# Fitting a nanobody to FAD assembly factor SdhE

How does one binder satisfy acidic side chains, exposed backbone and hydrophobic helix surface all at once? This site on FAD assembly factor SdhE, from Rhodobacterales, presents all three. Polar groups need partners to replace the water they lose, while nonpolar groups need a close fit.

Target sequence: MSEPLDVMRKRLHMRSIRRGIKEMDLILMGFSKAHLAGLDATQLAVYDRLLNENDHDLYQWVSGQSDGPTEYDTLMAIIREGAVGVTRPTA

Starting nanobody: EVQLVESGGGLVQPGGSLTLSCAASGFTLSSYSMAWYRQAPGKKRELVAGIDSDGMALYMDSVKGRFTISRDNAKNSVYLQMNSLRAEDTAVYYCATLRYRPPGSTGPRKNLWGQGTLVTVSS

Predicted starting complex, target first:
């Protein structure tokens, strides 16, 4: 039984901005504001799984310290774009 | 030798279309996520679009509805169809293999980059 996409986007937005690690909150808030409306149901489900991962693991992936599962590659590329200047050096 | 080679860039009028191609050699791209980035003069390189190994595409908002990323694993290539081009799309466009690791390497995964192809949209 699936929830409506608008409800899912709101739930995922709230989960994005309340992680408890300041840098990750900023990065995921930026991603959520810019991109959640554009994700289809399949990608929202992938993002939902990503947000269920351990927060220390997620931070390591977003910051580039660890590779993470390949199923998140395209979402992670977008998320990492927003990480420049927060957790990653500006190049 | 492992490389990505972009082609298809050029000069185009606003509202025009171009198709960029990216051919991989020395490795098989079928199991990798691929992306297009661009860098305008004096600006940082930015993501444009990505496509995972299953063919699911994601787009940055600035290009959504105008650009289409696709892959052809049989030709070991990735493409970017650019429609309704605007002056602000002028940039060097780079193909990337996301989280590439050379065979047998124990180092961290890093993006593999092409040399870029210039797209100029005259206003």
């Amino acid at each position: 039984m699936s929830e409506p996409l608008d409800v899912m986007r709101k739930r995922l937005h709230m989960r994005s901005i309340r992680r408890g690690i300041k840098e990750m909150d900023l990065i995921l808030m930026g991603f959520s504001k810019a991109h959640l409306a554009g994700l289809d149901a399949t990608q929202l489900a992938v993002y939902d799984r990503l947000l269920n991962e351990n927060d220390h693991d997620l931070y390591q992936w977003v910051s580039g310290q660890s590779d993470g599962p390949t199923e998140y590659d395209t979402l992670m590329a977008i998320i990492r774009e927003g990480a420049v200047g927060v957790t990653r050096p500006t190049a | 030798e492992v490389q990505l080679v972009e082609s298809g860039g050029g000069l185009v009028q606003p509202g025009g279309s171009l198709t960029l191609s990216c051919a991989a050699s020395g490795f098989t791209l079928s199991s990798y996520s691929m992306a297009w980035y661009r860098q305008a003069p004096g600006k940082k390189r930015e993501l444009v679009a990505g496509i995972d190994s299953d063919g699911m595409a994601l787009y940055m908002d600035s290009v959504k509805g105008r650009f289409t990323i696709s892959r052809d694993n049989a030709k070991n290539s990735v493409y970017l169809q650019m429609n309704s081009l605007r002056a602000e799309d002028t940039a060097v466009y780079y193909c990337a293999t996301l989280r590439y690791r050379p065979p047998g390497s124990t180092g961290p995964r890093k993006n593999l980059w092409g040399q870029g192809t210039l797209v100029t949209v005259s206003s």

Every structure and outcome here comes from computation rather than measurement. Numbering is sequential along each chain and follows no antibody scheme. All replacements are in the binder, and target residues are always marked as such. Each mutant is built on the running best, initially the starting nanobody.

## S33Y

Ser33, in CDR1, hydrogen-bonds to target Asp73 and rests against it. Should S33Y be avoided?

Result: Yes, predicted binding drops. No reliable pose emerges; the ring may be too bulky to put its hydroxyl where serine's sits.

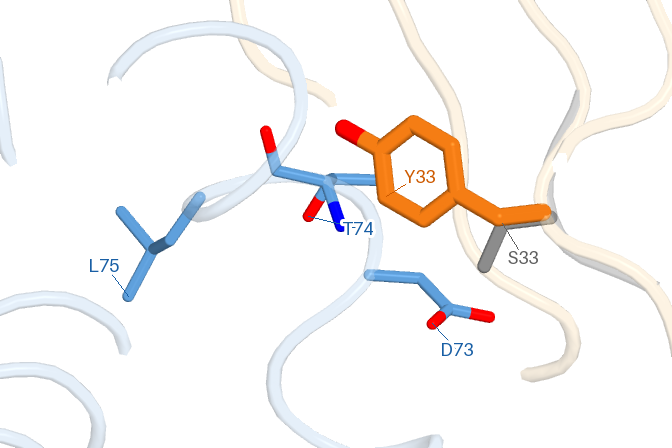
S33Y overlaid on the earlier pose, with the old side chain gray, the new one orange, and target Asp73, Thr74 and Leu75 blue. Only one of the repeated predictions is pictured each time, with dashes for its possible hydrogen bonds; the discussion ignores those that don't recur across predictions.

## S33F/R99H

Ser33 shares target Asp73 with CDR3's Arg99, which forms a salt bridge there, touches target Asp67 and hydrogen-bonds to the backbone of target Gly68. Suppose S33F/R99H were present. Would this be a poorer binder?

Result: Yes, a poorer one is predicted. Its placement is uncertain, and neither replacement can be blamed alone.

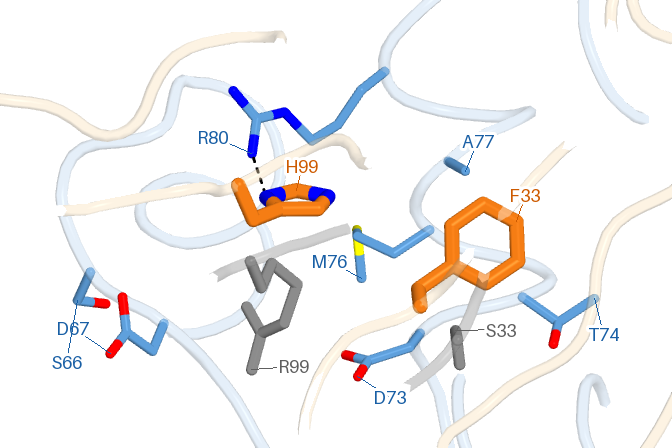
S33F/R99H with target Asp67, Asp73 and Arg80.

## G50E

Gly50, in CDR2, only grazes target Thr74. Does G50E make a better binder?

Result: No, a worse one in the model, with no dependable pose. Glutamate may bring too much bulk, or unwelcome charge near an acidic surface.

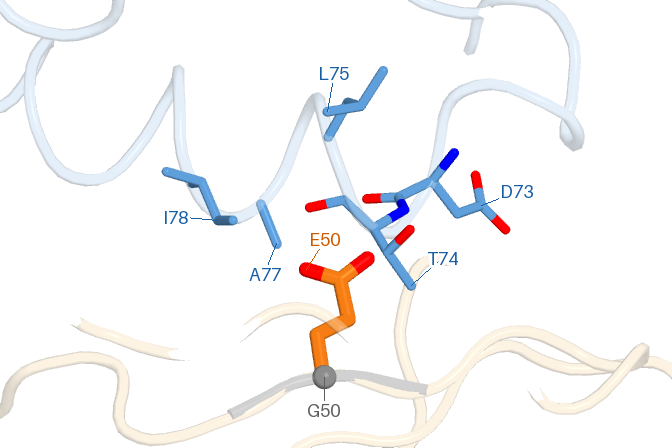
G50E overlaid on the earlier pose, with target Asp73, Thr74 and Ile78.

## I51Q/D52W

Ile51 and Asp52, in CDR2, both brush target Thr74. Does I51Q/D52W leave binding better or worse than the running best?

Result: Worse, by prediction. Without a trustworthy pose, contacts cannot say which replacement is responsible.

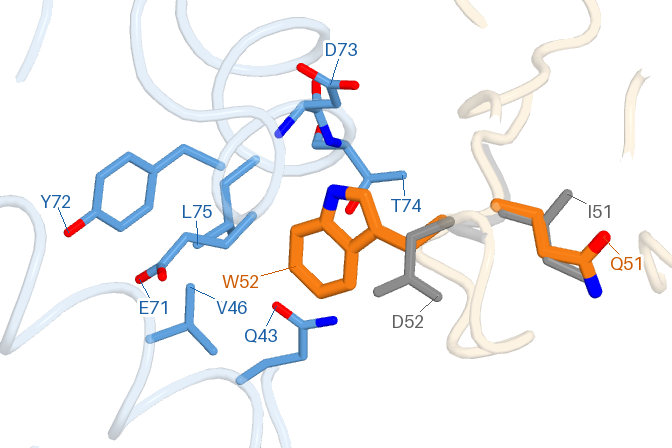
I51Q/D52W overlaid on the earlier pose, with target Gln43, Glu71 and Thr74.

## S33T/R99G

Ser33 and Arg99 both hold target Asp73. S33T/R99G adds a methyl group to the first and removes the second's side chain. How does that look for binding?

Result: Poor; computed binding deteriorates and the pose is uncertain. Crowding by threonine and the loss of arginine's contacts are both plausible causes.

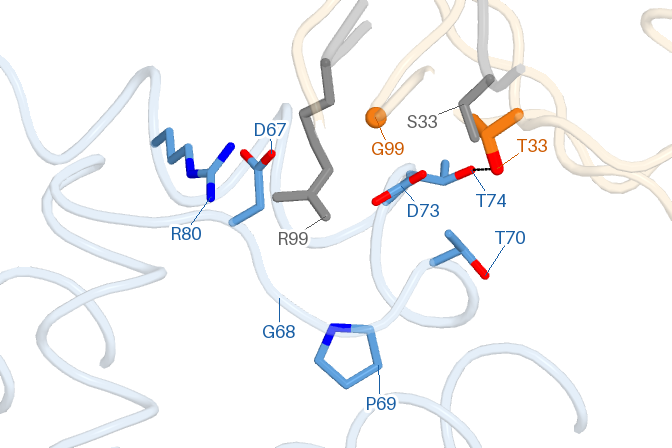
S33T/R99G with target Asp67, Gly68 and Asp73.

## G50Y

This mutant puts an aromatic ring where Gly50 just reaches target Thr74. Should G50Y be avoided?

Result: Yes, binding is expected to drop, and no convincing complex forms. Since uncharged tyrosine fails as glutamate does, size is the likelier shared problem.

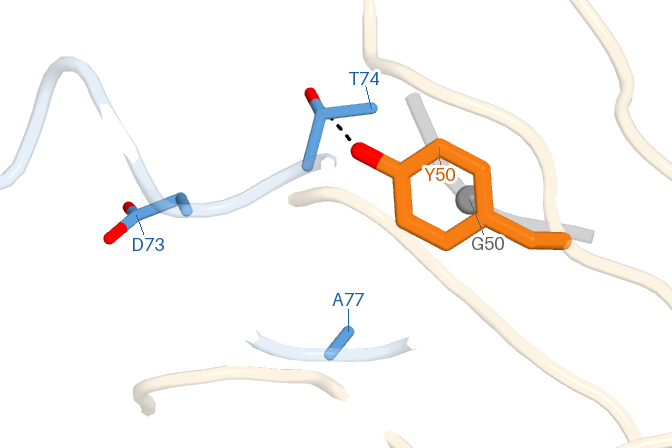
G50Y with target Asp73, Thr74 and Ala77.

## M56A

Met56, in CDR2, lies against target Gln43. Suppose M56A trimmed it to a methyl group. Would the binder be poorer?

Result: Yes, poorer in the prediction. The model cannot place it reliably, perhaps because alanine is too short to supply methionine's packing.

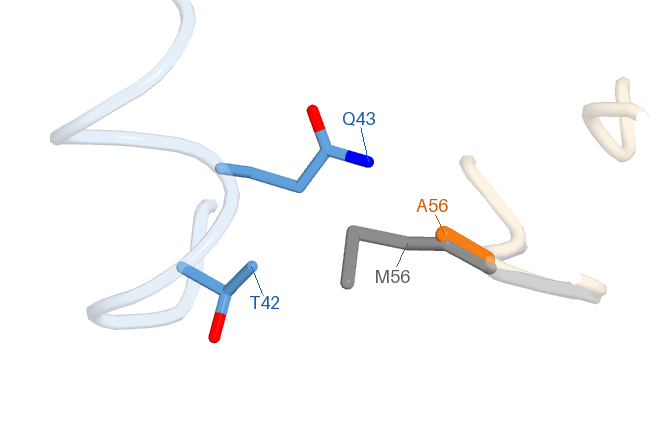
M56A overlaid on the earlier pose, with target Thr42 and Gln43.

## L58I

Leu58, in CDR2, nestles among target Gln43, Thr74, Leu75 and Ile78. Does L58I make a better binder?

Result: No, predicted binding is about the same, and Leu58 stays. Isoleucine loses target Gln43 but keeps the other three partners, which apparently suffices.

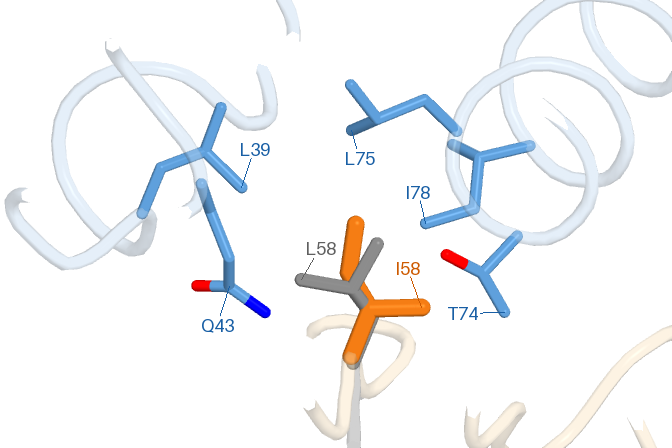
L58I with target Gln43, Thr74, Leu75 and Ile78.

## L98H

Leu98, in CDR3, makes glancing contact with target Asp73 and Ala77. Does L98H leave binding better or worse?

Result: Worse, as modelled, with no settled pose. Such light contacts do not explain the loss.

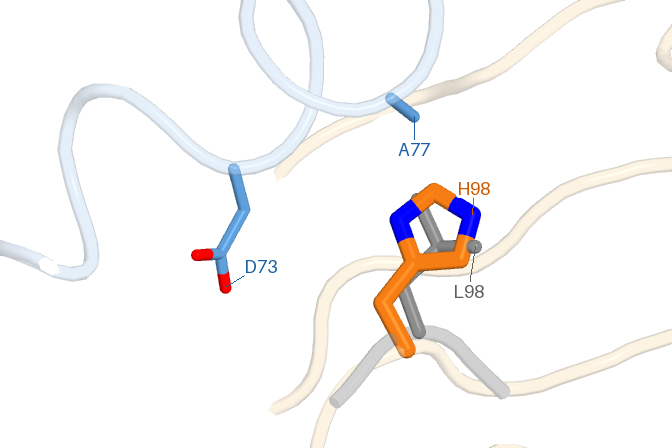
L98H with target Asp73 and Ala77.

## G50S/R99H

Gly50 skims target Thr74, while Arg99 engages target Asp67, Gly68 and Asp73. How does G50S/R99H look for binding?

Result: Unremarkable, with predicted binding essentially unchanged, so neither replacement is kept. Ser50 meets target Thr74, His99 hydrogen-bonds to target Asp73 and Arg80, and binder Leu98 settles against target Asp73. Histidine's acceptability here casts suspicion on phenylalanine in S33F/R99H, although serine could be compensating.

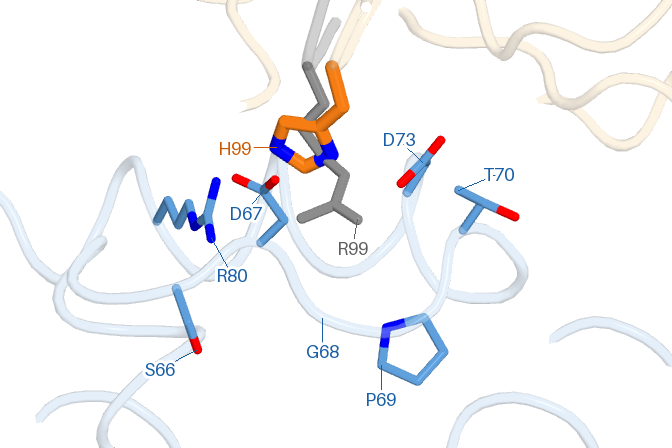
R99H with target Asp67, Asp73 and Arg80.

## M56Q

Glutamine offers roughly the length with which Met56 reaches target Gln43, but ends in a polar amide. Should M56Q be avoided?

Result: Yes, modelled binding drops, and the pose is unreliable. Taken with alanine, this suggests that the position needs hydrophobic character as well as reach.

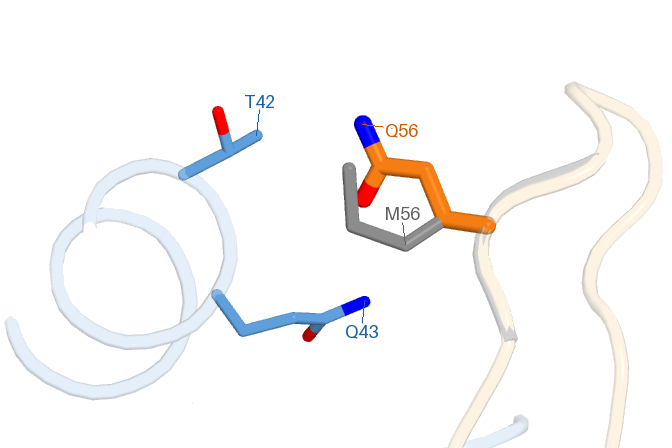
M56Q overlaid on the earlier pose, with target Thr42 and Gln43.

## M56L

Suppose M56L put a branched hydrocarbon where Met56 meets target Gln43. Would the binder be poorer?

Result: No, it is predicted to be about as good, and Met56 stays. Leu56 contacts target Thr42 instead, binder Leu58 gains target Leu39, and binder Arg99 loses its bond to target Gly68. A sizeable nonpolar side chain seems sufficient here.

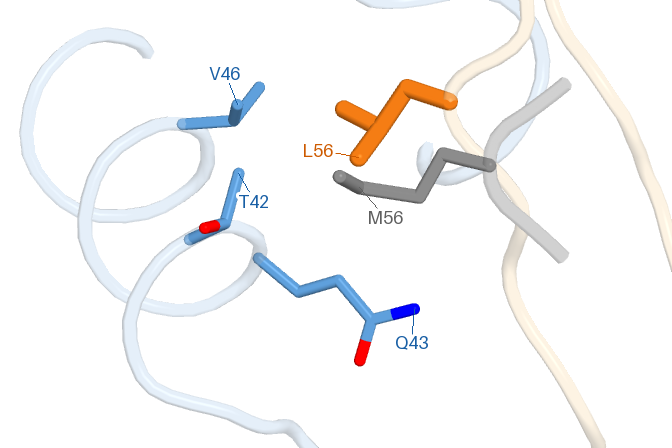
M56L with target Thr42, Gln43 and Val46.

## S33P

Return to Ser33 and its hydrogen bond with target Asp73. Does S33P make a better binder?

Result: No, a worse one is predicted, without a credible pose. Proline lacks the hydroxyl and constrains the backbone. Every mutant that replaces Ser33 fares worse, suggesting that both its small size and its hydroxyl matter.

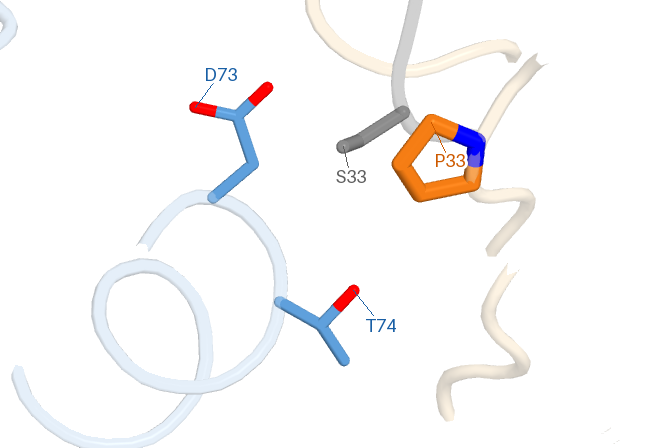
S33P with target Asp73 and Thr74.

## R99Q

Arg99 touches target Asp67, bonds to the backbone of target Gly68 and pairs its charge with target Asp73. Does the neutral amide of R99Q leave binding better or worse?

Result: Better, by prediction, and this mutant becomes the running best. Gln99 keeps all three partners, exchanging the salt bridge for a hydrogen bond and packing. Binder Leu47 adds packing against target Glu81, as does binder Leu98 against target Asp73. Fit and hydrogen bonding seem to count for more here than positive charge.

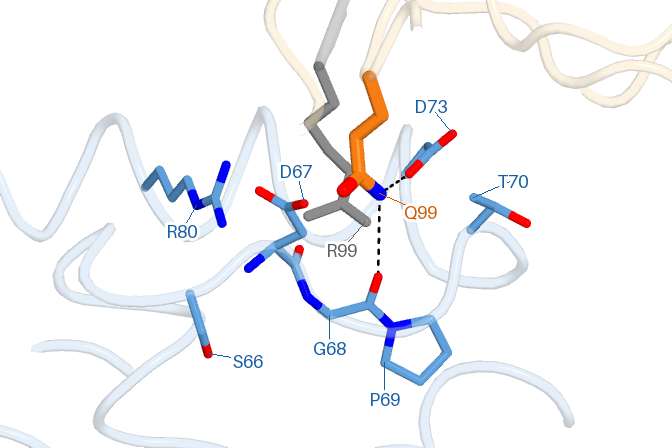
R99Q with target Asp67, Gly68 and Asp73.

## P108L

Pro108, in CDR3, scarcely reaches target Asp67. With Gln99 now in place, how does P108L look for binding?

Result: Unremarkable; computed binding is about level, and the running best stands. Leu108 lies against target Gln65 and Ser66, while the hydrogen bond to the backbone of target Gly68 passes from binder Gln99 to binder Arg109. Leucine may gain little by covering so polar a loop.

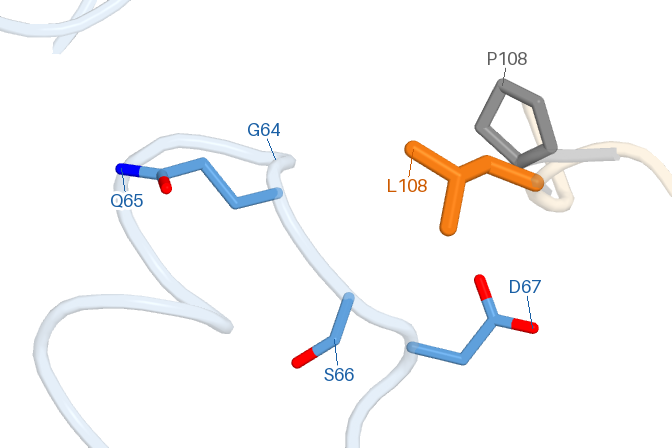
P108L with the old binder overlaid on the new pose, beside target Gln65, Ser66 and Asp67.

## D52Q/P108L

Asp52 has only marginal contact with target Thr74, as Pro108 does with target Asp67. Should D52Q/P108L be avoided?

Result: No, it greatly boosts predicted binding, and both replacements enter the running best. Gln52 hydrogen-bonds to the backbone of target Thr70, Asp73 and Thr74, and also bonds to and packs against the side chain of target Thr74. Leu108 again covers target Gln65 and Ser66.

Elsewhere, binder Met56 gains target Val46 and binder Leu98 gains target Thr74. Binder Leu47 loses packing with target Ala77 and Glu81, and binder Gln99 with target Asp73.

Because P108L alone is neutral, D52Q probably drives the gain, though cooperation remains possible. Glutamine reaches farther than aspartate and can donate hydrogen bonds as well as accept them. It also removes a negative charge beside an acidic stretch.

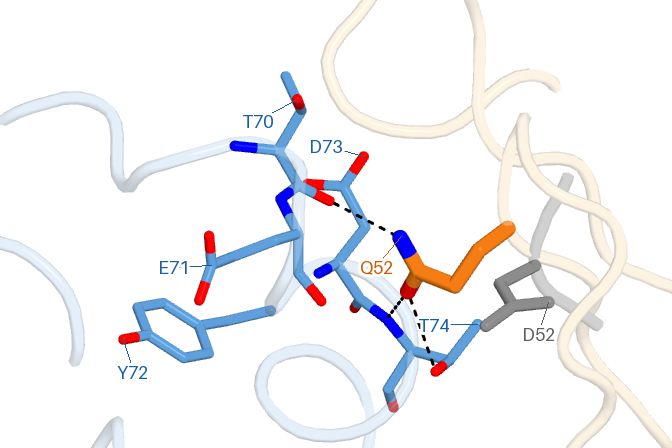
D52Q with target Thr70, Glu71, Asp73 and Thr74.

## L98I

Leu98 now rests on target Asp73 and Thr74. Suppose L98I were present. Would the binder be poorer?

Result: Yes, poorer as modelled. Yet Ile98 keeps both partners and adds target Ala77, binder Gln52 gains packing with target Asp73, and binder Arg109 bonds to the backbone of target Gly68. These contacts do not explain the decline; branching nearer the backbone might strain the loop.

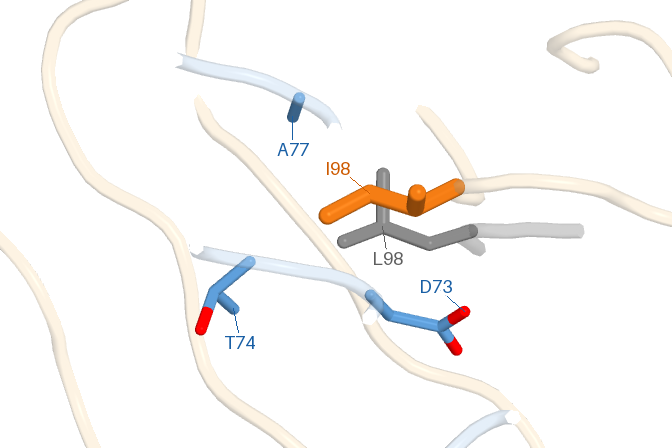
L98I with target Asp73, Thr74 and Ala77.

## A57T

Ala57, in CDR2, hydrogen-bonds through its backbone to target Gln43. Does A57T make a better binder?

Result: No, the prediction is much the same, and Ala57 stays. Threonine keeps the bond, presumably because it does not involve the side chain.

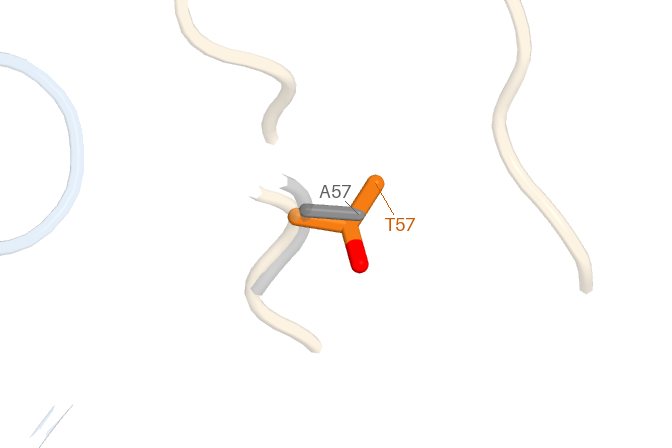
A57T, with no target residue near enough to be drawn.

## L58Y

Leu58 still sits among target Gln43, Thr74, Leu75 and Ile78. Does L58Y leave binding better or worse than the running best?

Result: Better, in the model, and the replacement is kept. Tyr58 retains those partners and reaches target Leu39. Binder Leu47 regains packing with target Ala77 and Glu81, and binder Met56 with target Gln43. Binder Gln52 gives up its bond to the backbone of target Asp73, and binder Leu98 its contact with target Thr74. The ring probably fills this largely hydrophobic patch more fully than leucine or isoleucine.

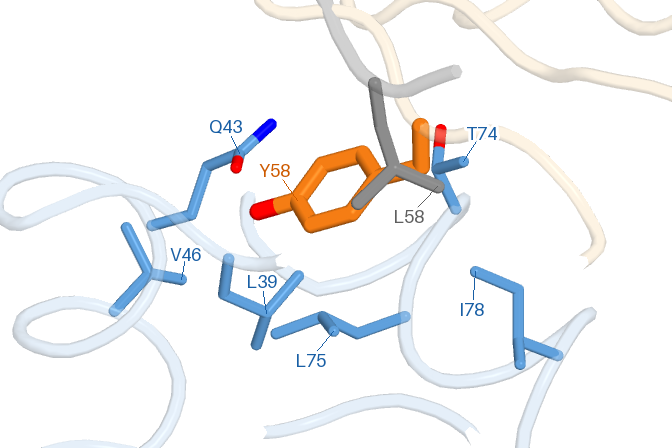
L58Y with target Leu39, Gln43, Leu75 and Ile78.

## What this target asks of a binder

The best design overall carries D52Q/L58Y/R99Q/P108L. It is predicted to bind far better than the starting nanobody, with a confidently modelled interface.

Final sequence: EVQLVESGGGLVQPGGSLTLSCAASGFTLSSYSMAWYRQAPGKKRELVAGIQSDGMAYYMDSVKGRFTISRDNAKNSVYLQMNSLRAEDTAVYYCATLQYRPPGSTGLRKNLWGQGTLVTVSS

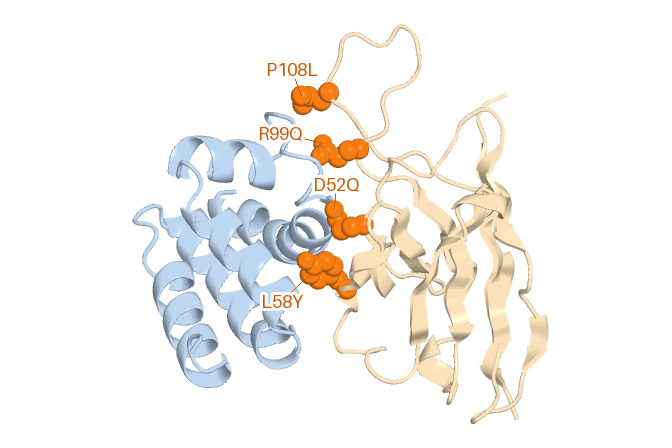
The whole final complex, with the target pale blue, the binder pale orange, and side chains that differ from the start as orange spheres.

Along the acidic loop and the start of the following helix, the predictions favor neutral side chains that form hydrogen bonds. In the final model, Gln52 bonds to the backbone of target Thr70, Glu71 and Thr74, Gln99 links target Gly68 and Asp73, and little Ser33 holds target Asp73. Charge still has a place: binder Arg101 forms a salt bridge with target Asp67, which binder Arg109 also contacts, though neither arginine is tested.

Against the helices, the predictions favor substantial hydrophobic side chains: a tyrosine ring at binder position 58, and methionine or leucine at 56. Framework Leu47 and Met60, also untested, add packing around target Ile78 and Glu81. Binder positions 57 and 108 look more forgiving.

The predictions argue against replacing Ser33, putting a large side chain at binder position 50, making position 56 tiny or polar, or exchanging Leu98 for histidine or isoleucine. That last mutant carries a general warning: a design can gain contacts and still lose predicted binding.